Edits to a nanobody against a DUF1858 domain-containing protein

An aspartate on a helix, a few residues past a loop tyrosine and proline, marks the site examined here on the target, a DUF1858 domain-containing protein from Coprobacillaceae. Nothing was measured in the laboratory: all structures and effects on binding were computed.

Target sequence: MNVVDFNMIVEINELLKEHNIDYNVHTIGGCASCGLELKQLGNDYPLDDIITLINQYLSTKWLKVIPQDDNPFYLIVLSKFD

Starting nanobody: QVQLVESGGGLVQAGGSLRLSCAASGYTSSIKVMGWYRQAPGKERELVAGITSGSGLTYYADSVKGRFTISRDNAKNTVYLQMNSLKPEDTAVYYCAASDSYFIDYDYWGQGTQVTVSS

Predicted starting complex, target first:
Amino acid sequence: MNVVDFNMIVEINELLKEHNIDYNVHTIGGCASCGLELKQLGNDYPLDDIITLINQYLSTKWLKVIPQDDNPFYLIVLSKFD
Amino acid sequence: QVQLVESGGGLVQAGGSLRLSCAASGYTSSIKVMGWYRQAPGKERELVAGITSGSGLTYYADSVKGRFTISRDNAKNTVYLQMNSLKPEDTAVYYCAASDSYFIDYDYWGQGTQVTVSS
């Protein structure tokens, strides 16, 4: 099961804050295995760069995310082994 | 379609500094992210630092934060890794890597450059 746990969510959000990116990730409806939701908190920022930065962090955990086709703020969590 | 050539490796005493360069050539307009990996003998290859082509966002492994700095010269399609306060644990072959996707599946790799930090 491909899960971004609570500690990873905290670290991702700290990484975004360090880069002055006013976005956060969190679980979808409190479901850790349902993927992640990206929330915009302030100014627009290129989603491709946000996703790339998250994926550089997640690569050390053997995970990655991809945006959903119909809503790029919803991220599917995948294993790098799949 | 893309070739990566590293340079700047060598032997340095602990506490010293080195600057690695990675020059990209070929169809470089497709590159979305470049980064540095390292592999010490008997260990798995690990990410050291990365930088996006667009906004220039950077990411560092915890073991190098505060000591290493990645930068990019867009005009030269070259990425640099400034390594300060080097420790014997930093001894490894350093590989430049690049991806043409935002999902960090690195498709292109250099041949590597040896960094040796003596105590």

Numbering runs sequentially along each chain, with no antibody scheme. Each step edited the best binder so far, the incumbent.

In step 1, given S55I+Y102G, the variant was expected to far surpass the starting design in binding. The start had no reliable placement on the target. Now Ile55 in CDR2 lay against target Tyr45, Pro46 and Asp49, with a backbone hydrogen bond to Asp49, while the backbone of Gly102 in CDR3 bonded to target Asn55. Isoleucine plausibly suited the two rings better than serine, though neither edit was isolated. Both were carried forward.

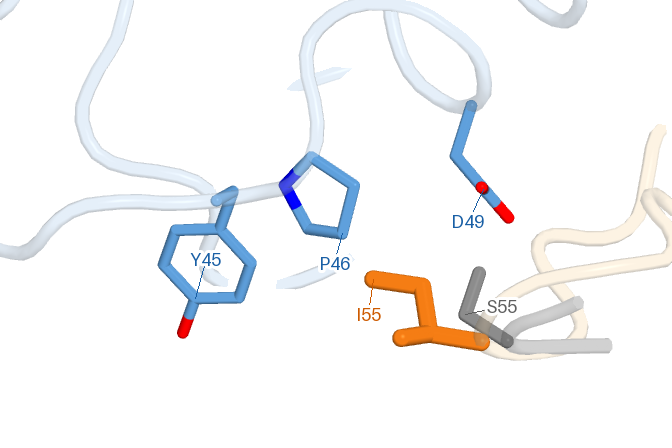
S55I, with the old side chain gray, the new one orange, and target Tyr45, Pro46 and Asp49 blue. Only one of the repeated predictions is pictured each time, with dashes for its possible hydrogen bonds; the description keeps to bonds found in a majority of the models.

In step 2, G102D+I104K was predicted to be strongly unfavorable. Gly102 had bonded to target Asn55 and Ile104 had grazed target Lys64, but the variant could not be placed reliably. Lysine may have been repelled by Lys64. The incumbent stayed.

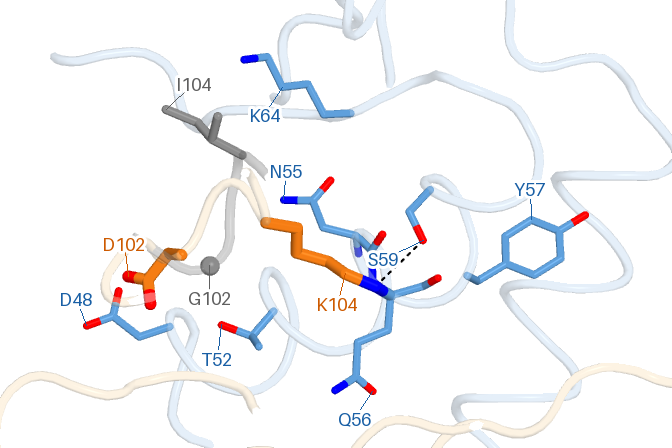
G102D+I104K among target residues including Asp48, Asn55 and Lys64.

In step 3, the modelled complex bearing T58N+G102N was likely far looser than the incumbent's. Thr58 and Gly102 had made backbone hydrogen bonds to target His19 and Asn55, respectively. Asparagine could in principle keep such bonds, so the contacts did not explain why no dependable pose emerged.

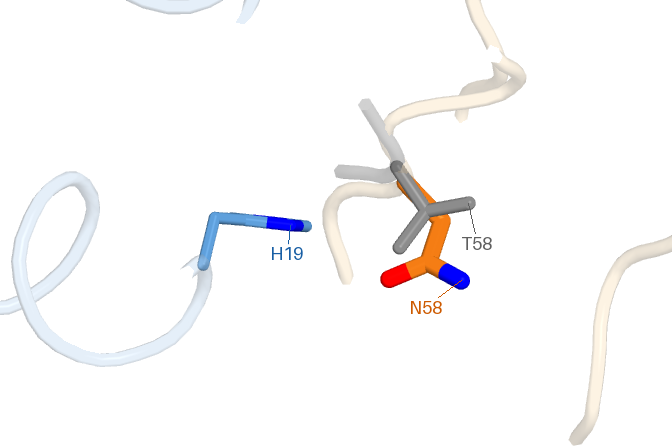
T58N beside target His19.

In step 4, following G56A+Y106L, the target was predicted to be bound far worse. Gly56 had brushed target Asp49, and Tyr106 in CDR3 had hydrogen-bonded to target Gln56. A leucine side chain cannot make that bond, which may have contributed to the variant's uncertain placement.

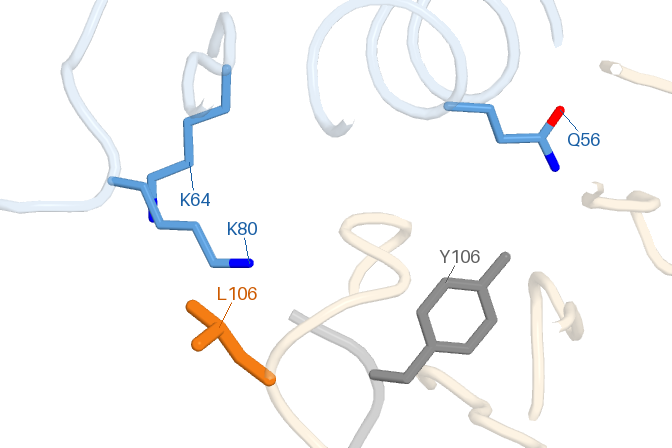
Y106L with target Gln56, Lys64 and Lys80.

In step 5, given L57Y+F103Y, binding was expected to fall far short of the incumbent's, and no clear pose formed. Leu57 had nestled among target His19, Ile21, Asp49 and Leu53, and Phe103 against target Ile51, Ile66 and Pro67. These largely nonpolar patches may have accommodated hydroxyl groups poorly.

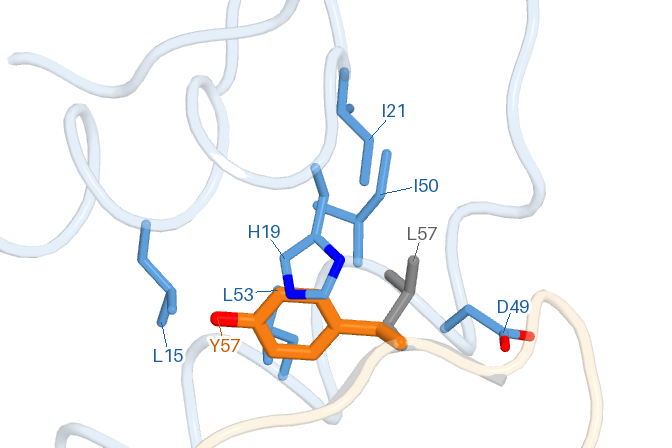
L57Y, laid onto the earlier pose, near target His19, Ile21, Asp49 and Leu53.

In step 6, S53R+I55V was computed to be strongly unfavorable. Ser53 had grazed target Asp49, whereas Arg53 found no lasting partner. Val55 kept its contacts with target Tyr45 and Asp49 but no longer reached Pro46. Although Leu57 gained target Tyr45, binder Thr52 and Gly54 lost their hydrogen bonds to Asp49, suggesting that CDR2 had shifted.

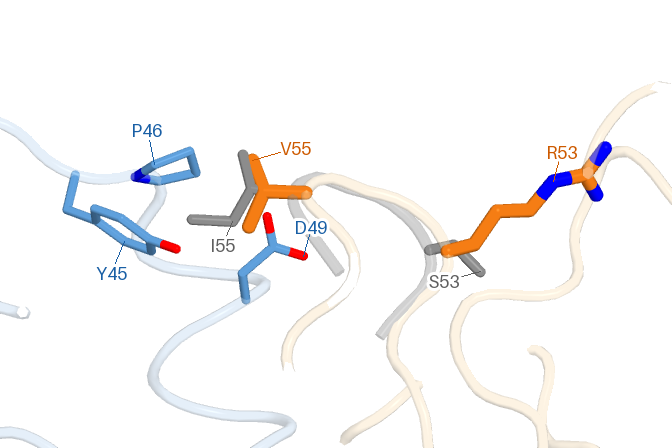
S53R+I55V with target Tyr45, Pro46 and Asp49.

In step 7, the complex bearing G56A+Y106W was predicted to be far looser. With no reliable pose, neither Gly56's light touch on target Asp49 nor Tyr106's bond to target Gln56 had a counterpart. Keeping an aromatic ring at 106 was not enough, but G56A, shared with step 4, could have caused both results.

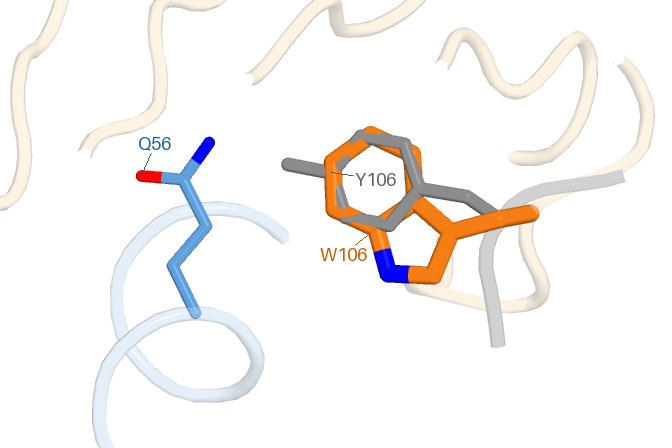
Y106W beside target Gln56.

In step 8, following G54S+G102Y, the target was expected to be bound far worse, and the binder's position became uncertain. Gly54 had bonded through its backbone to target Asp49, and Gly102 to target Asn55. Side chains here may have hindered that close approach.

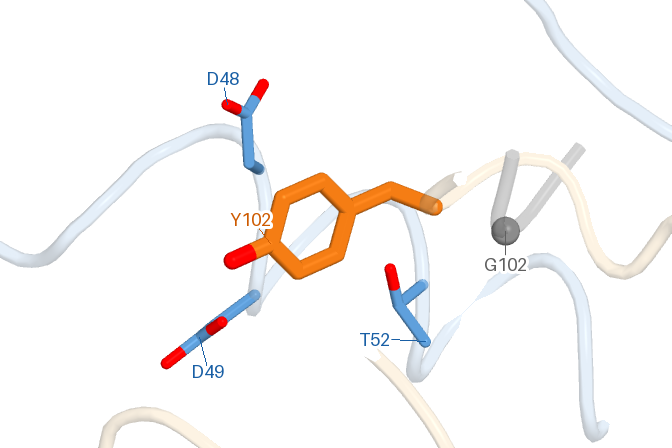
G102Y with target Asp48, Asp49 and Thr52.

In step 9, given G50E+Y106K, predicted binding fell far short of the incumbent's. Both old residues had met target Gln56, Gly50 lightly and Tyr106 by a hydrogen bond. Long, charged replacements may have fitted poorly around it, and no credible complex resulted.

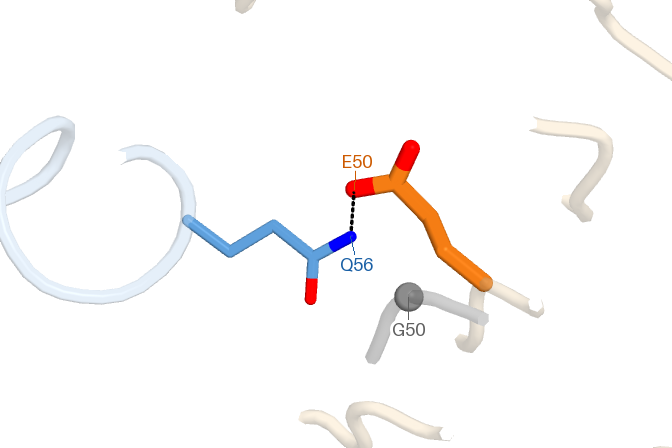
G50E beside target Gln56.

In step 10, T52S+G54S was modelled as strongly unfavorable, with no settled pose. Binder Thr52 had rested on target Asp49 and Thr52 and, like Gly54, hydrogen-bonded to Asp49. Serine retains threonine's hydroxyl, so the missing methyl group or the loss of glycine's flexibility was the likelier cause.

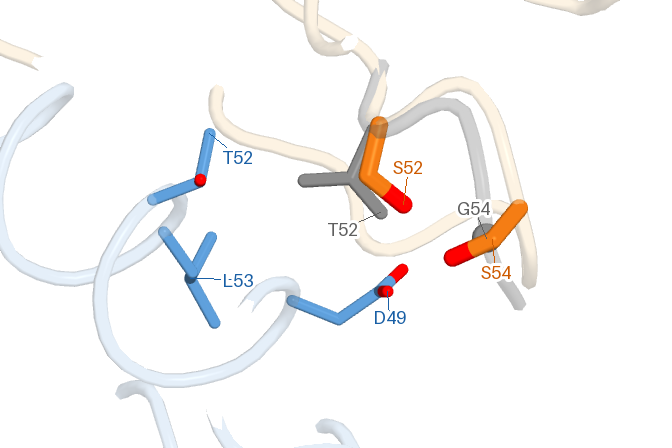
T52S+G54S, laid onto the earlier pose, with target Asp49, Thr52 and Leu53.

In step 11, the modelled complex bearing L57Y+I104V was likely far looser, and its geometry was unresolved. Ile104 had only skimmed target Lys64, whereas Leu57 had filled the patch around target Ile21 and Leu53. Suspicion again fell on Tyr57, though it was never tested alone.

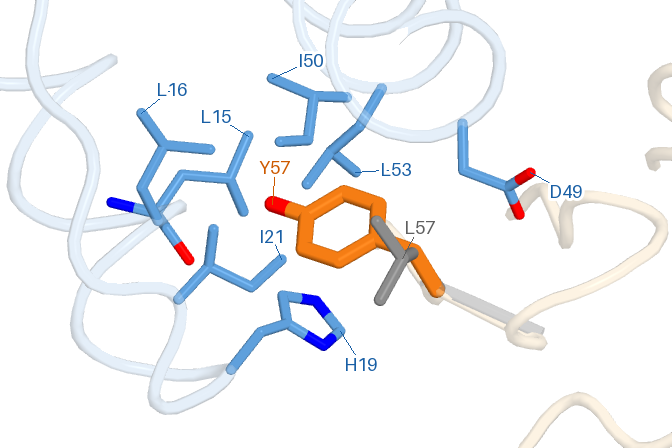
L57Y, laid onto the earlier pose, near target Leu15, His19, Ile21 and Leu53.

In step 12, following Y59R+D105Y, the target was predicted to be bound far worse. Tyr59 had lain against target Leu15, Gln56 and Tyr57, and Asp105 had formed a salt bridge with target Lys80. The edits removed the ring and the charge behind those contacts, and no trustworthy pose remained.

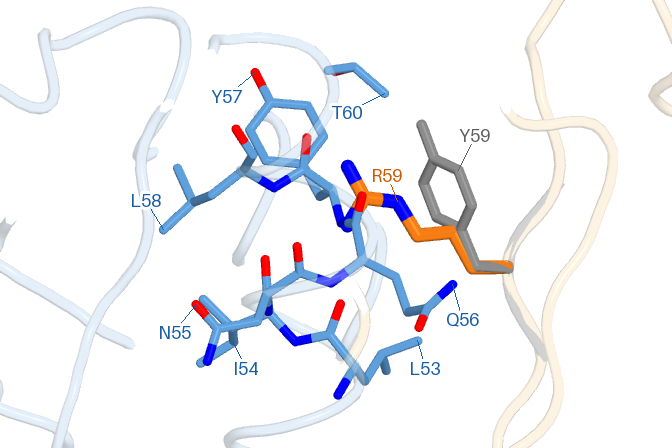
Y59R, laid onto the earlier pose, near target Leu53, Gln56 and Tyr57.

In step 13, given G54L+Y59K, the variant was expected to bind far less well and could not be positioned reliably. Leucine may have disturbed Gly54's backbone bond to target Asp49, while lysine lacked the flat face that Tyr59 had offered target Leu15 and Tyr57. The step 1 design remained the incumbent.

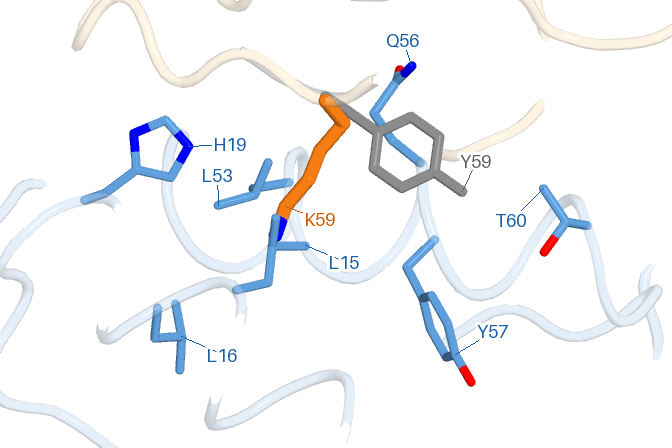
Y59K, laid onto the earlier pose, near target Leu15, Gln56 and Tyr57.

In step 14, G50A+I104G was predicted to be favorable. Where Gly50 had scarcely reached target Gln56, Ala50 sat against it, its methyl apparently filling a small gap. Gly104 traded isoleucine's light contact with target Lys64 for light contacts with Asn55, Gln56, Ser59 and Lys80. Lys32 in CDR1 also came to rest on target Asp48. Neither edit could be credited alone, and both were kept.

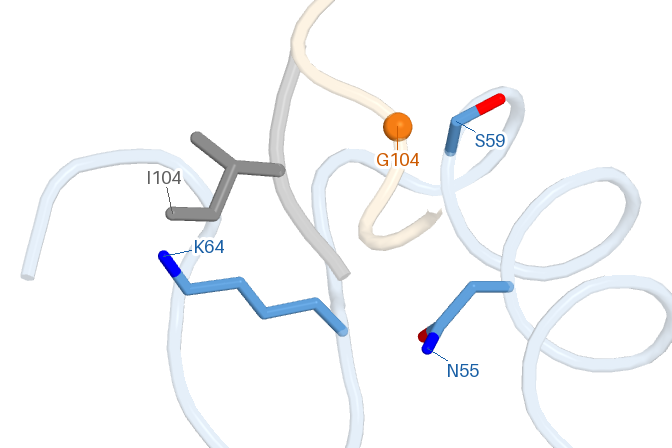
I104G with target Asn55, Ser59 and Lys64.

In step 15, the complex bearing G54I+D105N was computed to be far looser than the new incumbent's and lacked a definite pose. Asp105 by then only grazed target Lys64 and Lys80, while Gly54 still bonded to target Asp49. As with serine and leucine, a side chain at 54 may have distorted the loop.

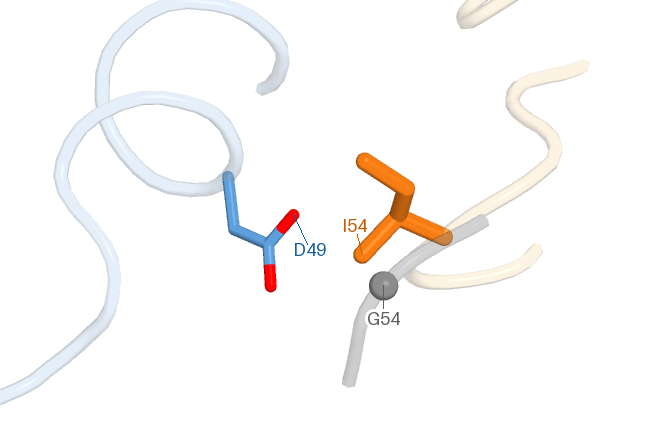
G54I beside target Asp49.

In step 16, following S101D+D105N, the target was expected to be bound better. Asn105 replaced aspartate's glancing contacts with a hydrogen bond to the backbone of target Lys80, perhaps because an amide can donate one. Neither Ser101 nor Asp101 held a lasting contact, and Phe103 exchanged target Pro67 for Lys64. Both edits were kept, and the result pointed to G54I as the liability in step 15.

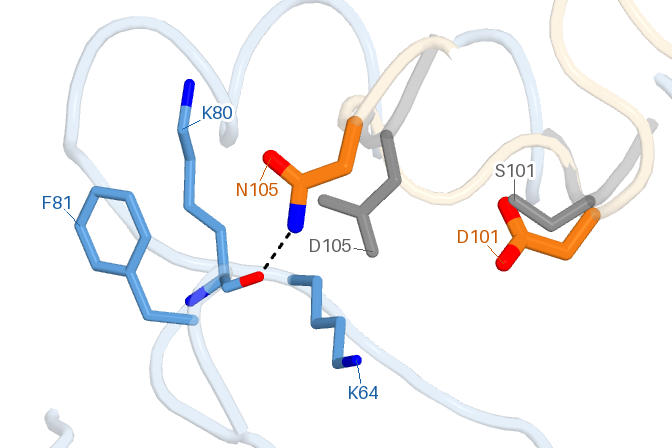
S101D+D105N with target Lys64, Lys80 and Phe81.

In step 17, given L57F+F103W, the variant was expected to fall short of the incumbent in binding. Phe57 kept leucine's partners and added target Tyr45 and Ile50. Trp103 retained target Ile66 but swapped Lys64 for Pro67. Gly102 lost its backbone bond, by then made to target Gln56. The larger rings may have displaced CDR3 despite the wider packing at 57.

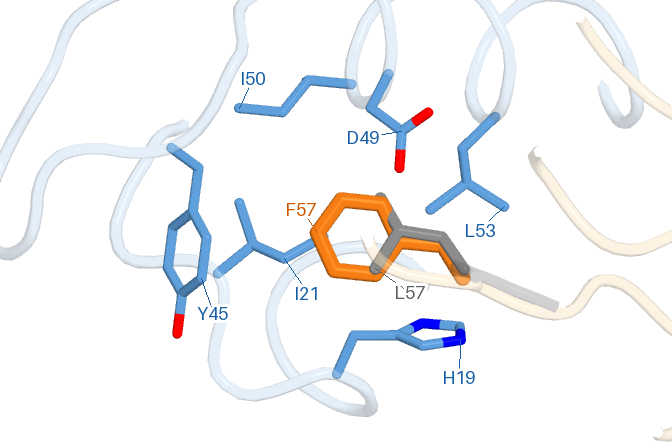
L57F with target His19, Ile21, Tyr45, Asp49, Ile50 and Leu53.

In step 18, G102D+F103L was predicted to be strongly unfavorable. The backbone bond at 102 moved from target Gln56 to Asn55, and Leu103 held target Ile66 but lost Lys64. Leu57 gained target Tyr45, and Gly104 a backbone bond to target Lys80. However, Lys32 no longer lay on target Asp48, and binder Thr52 and Gly54 lost their bonds to target Asp49, which probably outweighed those gains.

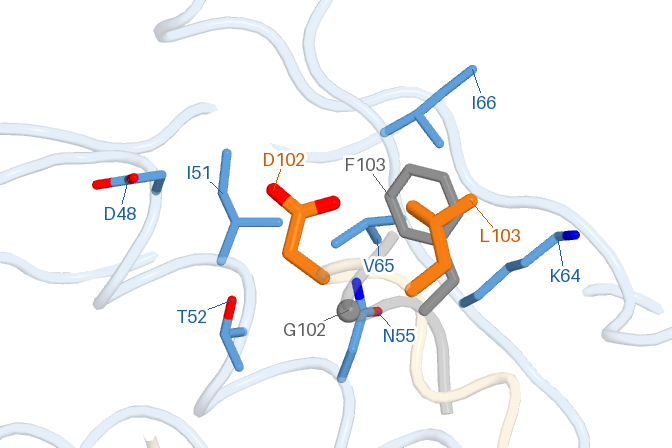
G102D+F103L among target residues including Asp48, Asn55, Lys64 and Ile66.

The best design came from step 16. It carried G50A+S55I+S101D+Y102G+I104G+D105N and was predicted to bind far better than the start, through a confidently modelled interface.

Final nanobody: QVQLVESGGGLVQAGGSLRLSCAASGYTSSIKVMGWYRQAPGKERELVAAITSGIGLTYYADSVKGRFTISRDNAKNTVYLQMNSLKPEDTAVYYCAASDDGFGNYDYWGQGTQVTVSS

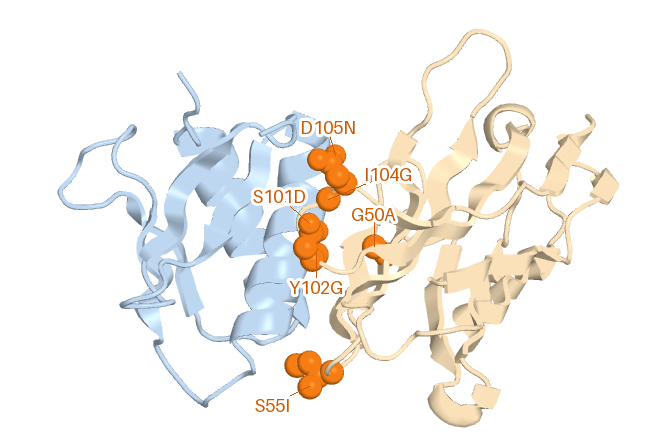
The final complex, with the target pale blue, the binder pale orange and side chains that differ from the start as orange spheres.

Overall, the predictions favored a CDR2 that held target Asp49 through the Thr52 side chain and the backbones of Gly54 and Ile55. Nonpolar packing surrounded these bonds: Ile55 on target Tyr45 and Pro46, Leu57 on target Ile21 and Leu53, and aromatic Tyr59 on target Leu15 and Tyr57. Target Gln56 was enclosed by binder Val33, Leu47, Tyr59 and a small Ala50, with hydrogen bonds from Gly102 and Tyr106. In CDR3 the favored pattern was glycine on either side of Phe103, which met target Lys64 and Ile66, and an amide at 105 for the target Lys80 backbone. Binder Thr58 bonded to target His19, and binder Lys32 and Lys65 formed salt bridges with target Asp48 and Glu18, respectively.

The predictions disfavored variants with side chains at 54, 56 or 102, larger rings at 57 and 103, positive charge at 59, or a replacement for Tyr106. Because edits always came in pairs, these preferences for individual positions remain inferences.